# A nanobody against the surface composition regulator of Shigella dysenteriae

The surface covered by this nanobody was a helical face of the surface composition regulator from Shigella dysenteriae serotype 1. Charged and polar side chains lay at either end, with alanines, cysteines and aromatic residues between them.

Target sequence: MEHSLNSLNNFDFLARSFARMHAEGRPVDILAVTGNMDEEHRTWFCARYAWYCQQMMQTRELELEH

Starting nanobody: EVQLVESGGGLVQAGDSLRLSCTASGRSLSRSVVAWFRQAPGKEREFVSVIFMIVGLTDYADSVRGRFSISADSAKNTVYLQMNSLKPEDTAVYYCAVVDVGRIDNYRDPREYDHWGQGTQVTVSS

Structure prediction before any mutation:
């Protein structure tokens, strides 16, 4: 995992960016995003993408209630 | 406390299909990562498939990709595994497992899951 910090930064930024697009209602082709990732990076990316999507949905729900 | 109950296992012939169910009680799965694992006699527990409930994102082990399909019914708090084109090497006890999405890094690693069902036996004969 010698490149873990750099890989994490790149995939974290990418996951956050696509989660924002998803939250804005823009199309996100997850198959195209993950299609060139190896198993380790795909596993990590999917987990981060889903986490960011959850956070952004929670924030949106709170804003709509107020 | 969350409880997971698997069902739908059985004895089938090679080429047949089965659908497994995993129903949760005590906690909503809506913010969960739910996975299927399987364990053949004398082998370690092996990742089969995962669904991220919040967005419907899925992944599969290479050995089952194209044959198995994971899906969910959030209203029933249930996750399904549709298993098509079954082979004798698919014979195993199948387990569902769950964890919160914020607590998982490697969803292929069974040690990262908090809660497990009792398992359901799938046996595929030639």

All structures and outcomes here were computed, so they describe the predicted quality of an interface and have no support from experiment. Residues are numbered sequentially along each chain, without an antibody numbering scheme. Every mutation was in the binder, and each variant was built on and compared with the reference, the best design up to that point.

## The hydrophobic middle and the polar ends

L57M, in CDR2, scored level with the reference, the starting nanobody, and was not kept. Leucine had packed against the target's I30 and C46, and methionine reached the same pair. Both side chains are nonpolar and similar in volume, which probably made them interchangeable here.

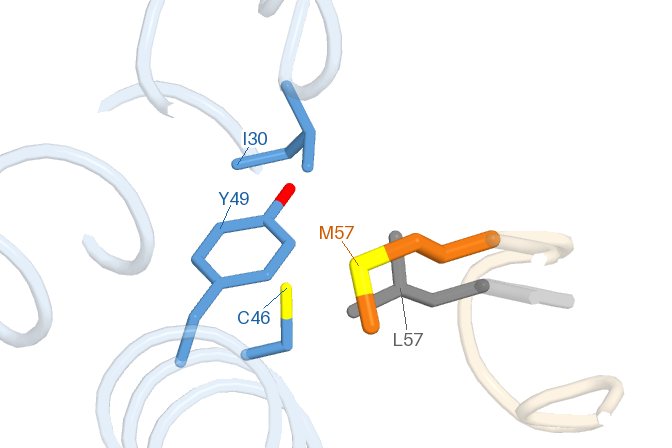
L57M beside target residues I30, C46 and Y49, with the old side chain gray, the new one orange and the target's residues blue. In every panel, a dashed line is a polar contact in that particular model; a bond that most other predictions lack is treated as absent in the text.

R31K, in CDR1, also left the score about where it was. Arginine had rested against the target's Q54, whereas lysine only brushed Q54, M57 and E61. Elsewhere, the binder's D59 gained packing against the target's R42. The swap preserved a long, positively charged side chain, and its exact fit seemed to matter little. Arginine stayed.

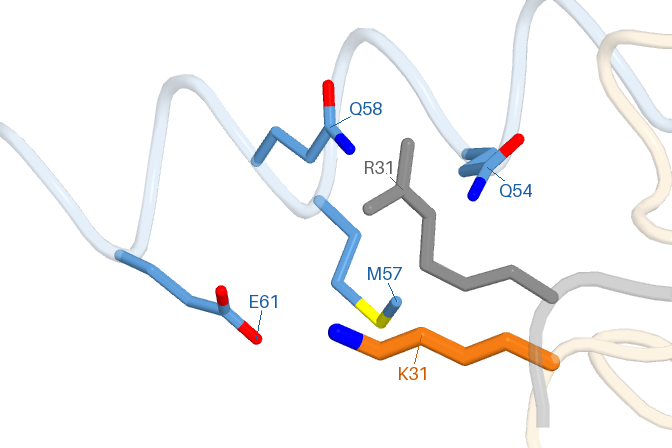
R31K with target residues Q54, M57, Q58 and E61.

With R108L, in CDR3, the variant scored neither above nor below the reference and was set aside. Arginine had packed on the target's E39, formed a salt bridge with it and hydrogen-bonded to T43, but it also lay near the target's positively charged R42. Leucine simply packed against E39 and T43. Losing the attractions may have been offset by losing the repulsion, a reminder that a salt bridge has to be judged together with its neighbors.

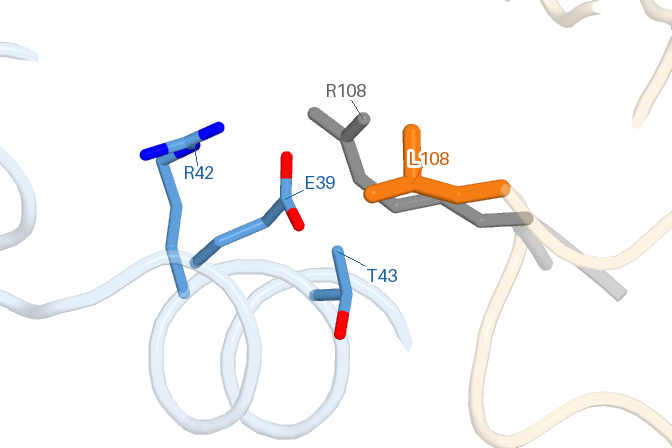
R108L with target residues E39, R42 and T43.

The double mutation R31L/Y107W scored below the reference and was dropped. Beforehand, the binder's R31 had contacted the target's Q54, and Y107 in CDR3 had lain against the target's T43 and C46. The variant could not be placed on the target with confidence, so its new contacts were unknown. Tryptophan may have been too bulky, or leucine a poor substitute at a polar edge, but the two effects could not be separated.

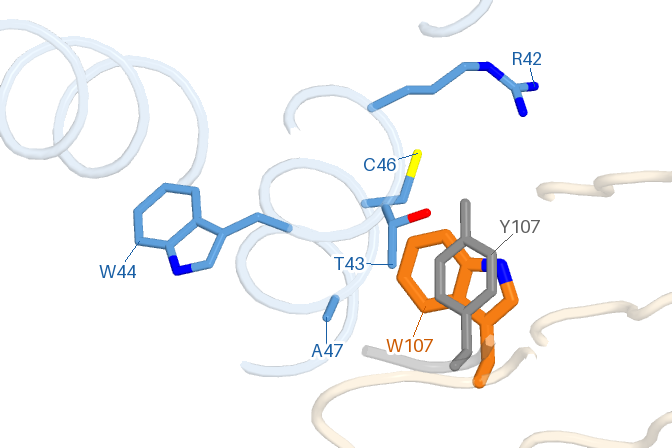
The Y107W mutation with target residues R42, T43, W44, C46 and A47.

F52N, in CDR2, scored below the reference too, and phenylalanine was retained. Its ring had covered the target's C46, A47 and A50, while the asparagine variant gave no reliable binding geometry. Such small side chains leave a shallow, nonpolar patch on a helix. A broad ring can cover that patch, which a short, polar amide probably could not do.

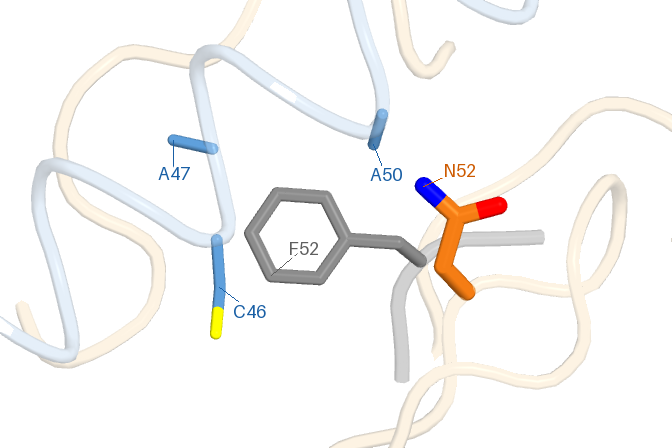
F52N with target residues C46, A47 and A50.

R108P scored on a par with the reference and was not adopted. Proline could not reproduce arginine's salt bridge to the target's E39 or its side-chain hydrogen bond to T43. The variant's position on the target was uncertain, however, so contacts could not explain the tie. Taken with the leucine result, it cautiously suggested that arginine contributed little net benefit here.

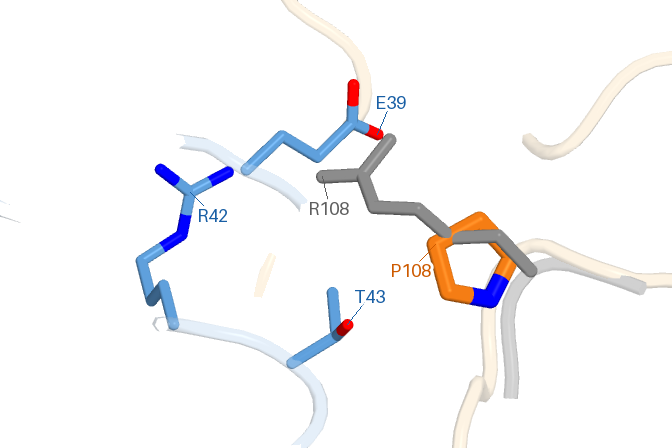
R108P with target residues E39, R42 and T43.

## The loops along the central helix

V55P, in CDR2, scored far above the reference and replaced it. Valine had packed only on the target's C53, whereas proline nestled among H22, Y49, A50 and C53. In addition, the binder's I54 gained contact with C53, and R31 made a backbone hydrogen bond with the target's Q54. Proline offers a compact nonpolar ring that sits well against aromatic side chains, and it restricts the backbone. A fuller fit and a stiffer loop may both have contributed.

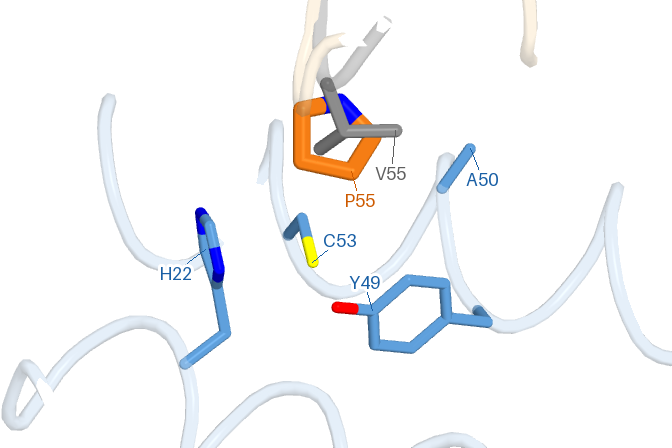
V55P with target residues H22, Y49, A50 and C53.

G102Y, in CDR3, scored above this proline-bearing reference and was carried forward. Glycine, with no side chain, had merely grazed the target's W51. Tyrosine packed against W51, Q54 and Q58, and formed hydrogen bonds to Q58 and the backbone of Q55. A ring tipped with a hydroxyl plausibly suited this mixture of aromatic and polar surface.

Farther away, the binder's Y107 regained packing on the target's C46, and R108 recovered its hydrogen bond to T43. The binder's framework residue D62 also came near the target's E39, a like-charge pairing that did not prevent the gain.

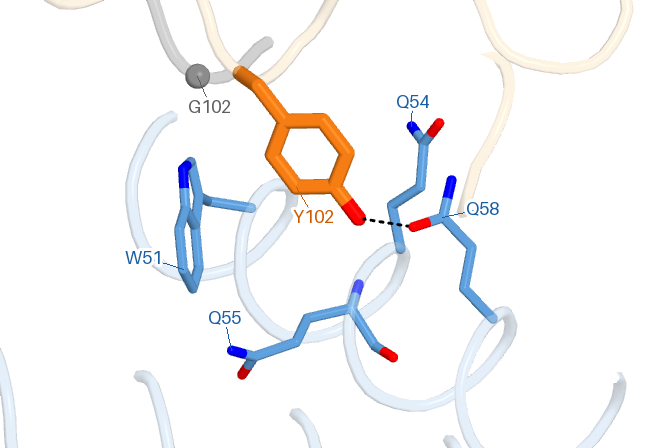
G102Y with target residues W51, Q54, Q55 and Q58.

L57F scored far below the reference, which now held P55 and Y102, and was discarded. Phenylalanine touched the target's I30 and C46 just as leucine had, but contacts changed elsewhere. The binder's Y107 no longer packed on C46, R108 lost its packing on T43, and D62 moved away from the target's E39. The larger, rigid ring may have wedged this end of the interface apart. Keeping the same partners did not guarantee the same fit.

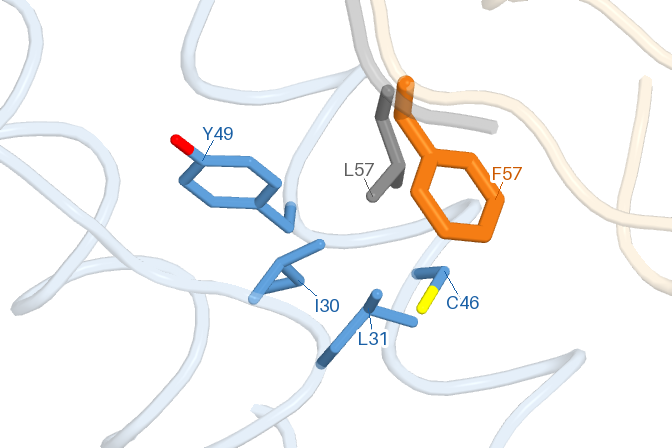
L57F with target residues I30, L31, C46 and Y49.

Far below the reference, too, came L57D, so leucine remained. Aspartate kept contact with the target's I30 but lost C46. The binder's R31 shifted its packing from the target's M57 to Q54, Y102 lost Q54, and D62 left the vicinity of E39. The binder's F52 picked up the target's C46, and D105 made a backbone-to-backbone hydrogen bond with W44, without rescuing the score.

Placing a carboxylate against nonpolar surface probably cost it favorable contact with water. Together, the substitutions at position 57 pointed to a site suited to a medium-sized, nonaromatic hydrophobe.

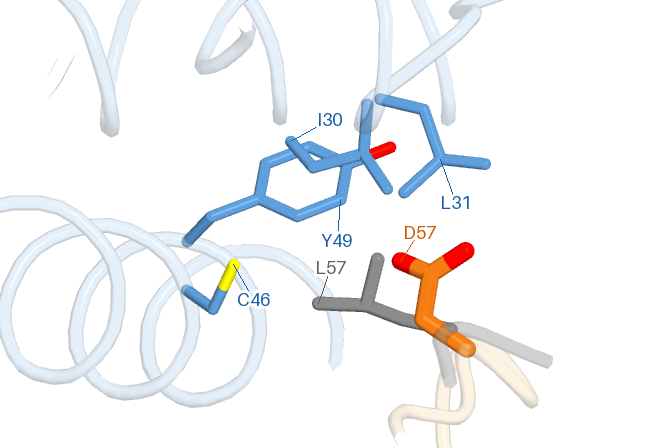
L57D with target residues I30, L31, C46 and Y49.

F52E/Y107L scored far below the reference and was rejected. The binder's F52 had covered the target's A47 and A50, and Y107 had packed on T43 and C46. With both rings gone, no dependable arrangement of the complex emerged. A charge over the alanines would fit the earlier loss with asparagine, but the smaller side chain at 107 could also have been responsible.

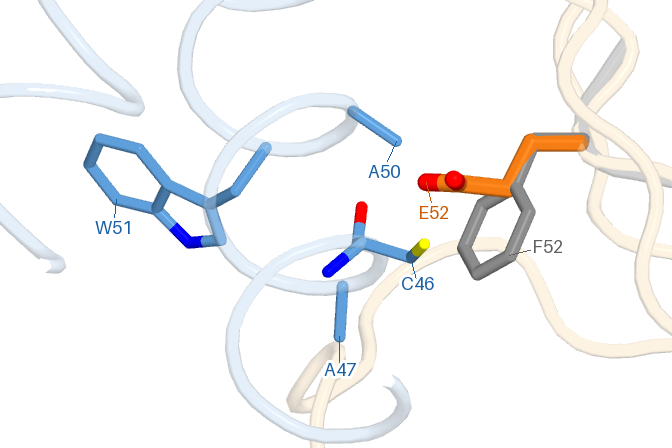
The F52E mutation with target residues C46, A47, A50 and W51, shown with the variant laid onto the earlier design's pose.

## CDR3 and CDR2 at the margins of the contact

V99G/D105V, both in CDR3, scored above the reference and took its place. Position 99 had no consistent contact with the target as either valine or glycine. At 105, aspartate had lightly touched the target's T43 and A47, and valine did the same while also brushing W44. The binder's Y107 gained packing on A47.

Removing a charge beside a largely nonpolar patch may have helped, or glycine may have let the loop settle differently. The contact changes were small, and neither mutation was tested alone, so the credit belonged to the pair.

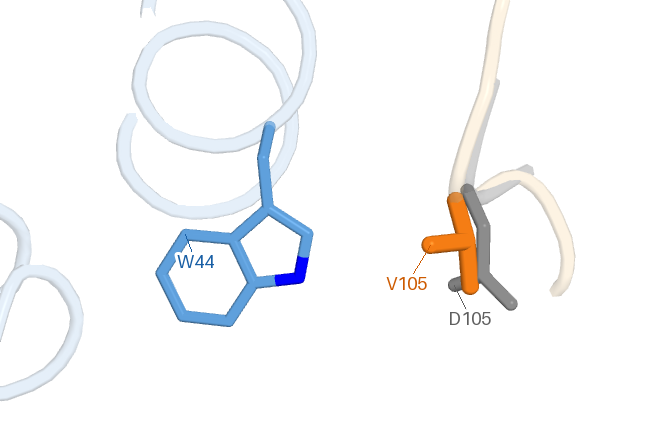
The D105V mutation beside target residue W44.

I54Y, in CDR2, scored far below the updated reference and was not kept. Isoleucine had packed against the target's C53, Q54 and M57. In the variant the nanobody bound in a different orientation, with tyrosine against E40, T43 and W44 and hydrogen-bonded to E40. The ring may not have fitted the space that isoleucine occupied. Its new hydrogen bond belonged to a poorer overall arrangement.

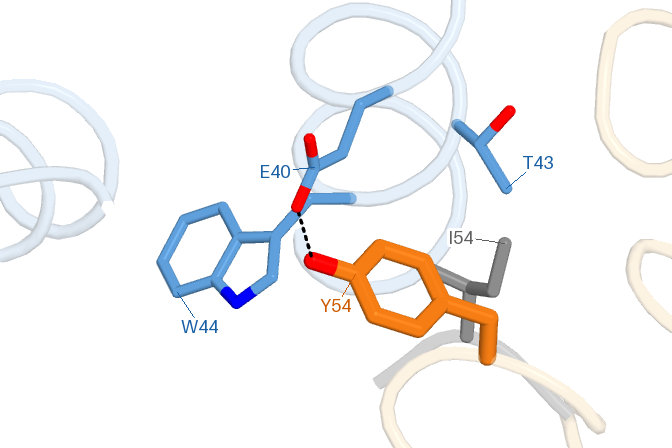
I54Y with target residues E40, T43 and W44, shown with the old binder laid onto the new pose.

For E112H, in CDR3, the score fell far below the reference, and glutamate stayed. Neither side chain made a persistent contact with the target, yet the nanobody was placed differently. Direct contacts did not explain the loss. Glutamate may have helped hold the loop in shape through interactions within the binder.

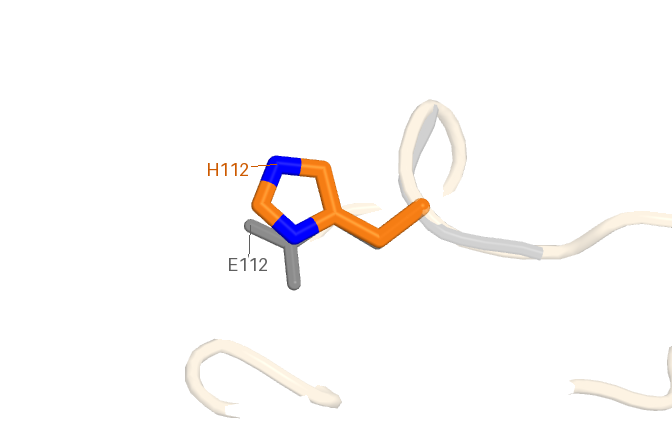
E112H, with the old binder laid onto the new pose and no target residue close enough to be drawn.

N106G, in the same loop, likewise scored far below the reference and was dropped. Asparagine had only skimmed the target's T43, glycine made no lasting contact, and the binding orientation changed. So light a contact seemed too little to account for the drop. Glycine allows more backbone conformations, and it may have loosened the segment presenting the binder's Y107.

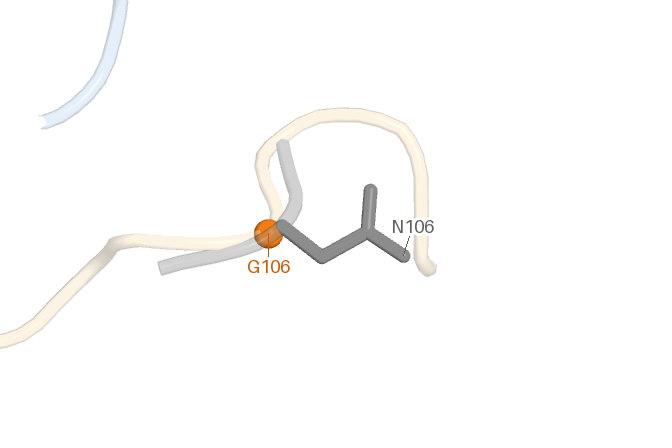
N106G, with the old binder laid onto the new pose and no target residue close enough to be drawn.

P55G/Y102G scored far below the reference, which was left unchanged. Proline had fitted among the target's H22, Y49, A50 and C53, while tyrosine had packed on W51, Q54, Q55 and Q58 and supplied hydrogen bonds. The double glycine variant yielded no trustworthy placement. This agreed with the earlier gains at both positions, although it did not show which loss mattered more.

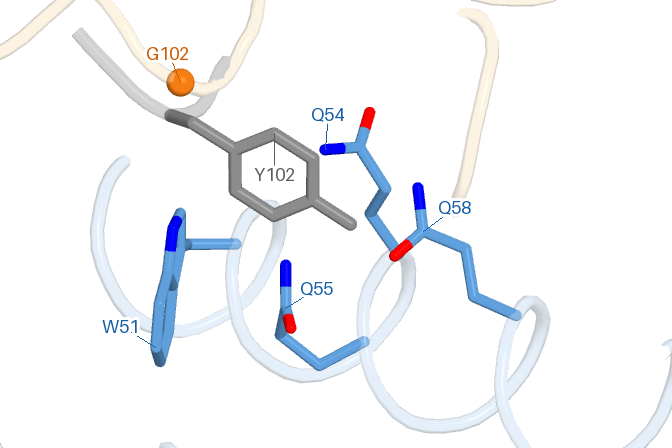
The Y102G mutation with target residues W51, Q54, Q55 and Q58.

## The interface as a whole

The best design carried V55P/V99G/G102Y/D105V. It scored far above the starting nanobody, and its interface was predicted with moderate confidence.

Final nanobody: EVQLVESGGGLVQAGDSLRLSCTASGRSLSRSVVAWFRQAPGKEREFVSVIFMIPGLTDYADSVRGRFSISADSAKNTVYLQMNSLKPEDTAVYYCAVGDVYRIVNYRDPREYDHWGQGTQVTVSS

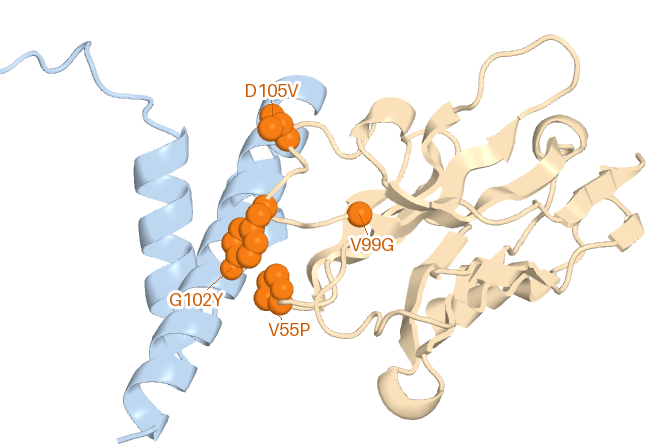
The final complex, with the target pale blue, the binder pale orange and the side chains that differ from the start as orange spheres.

The predictions favored a closely fitted nonpolar center supplied by CDR2. That meant proline at 55 against the target's H22, Y49, A50 and C53, phenylalanine at 52 over the alanines, and isoleucine at 54 beside C53, Q54 and M57. Position 57 suited leucine, or methionine in the starting design, against the target's I30 and C46.

In CDR3, they favored tyrosine at 102, combining packing on the target's W51 with hydrogen bonds at Q55 and Q58, and they favored G99 and V105 as a pair. The binder's V101 and Y107 also packed on the helix, though neither was changed alone. At the polar ends, position 31 accepted lysine and position 108 accepted leucine in the starting design, without any gain.

The predictions argued against a small polar residue at 52, an aromatic ring at 54 or 57, a negative charge at 57, and glycine at both 55 and 102. They also favored keeping the binder's N106 and E112, which appeared to matter despite making little or no contact with the target.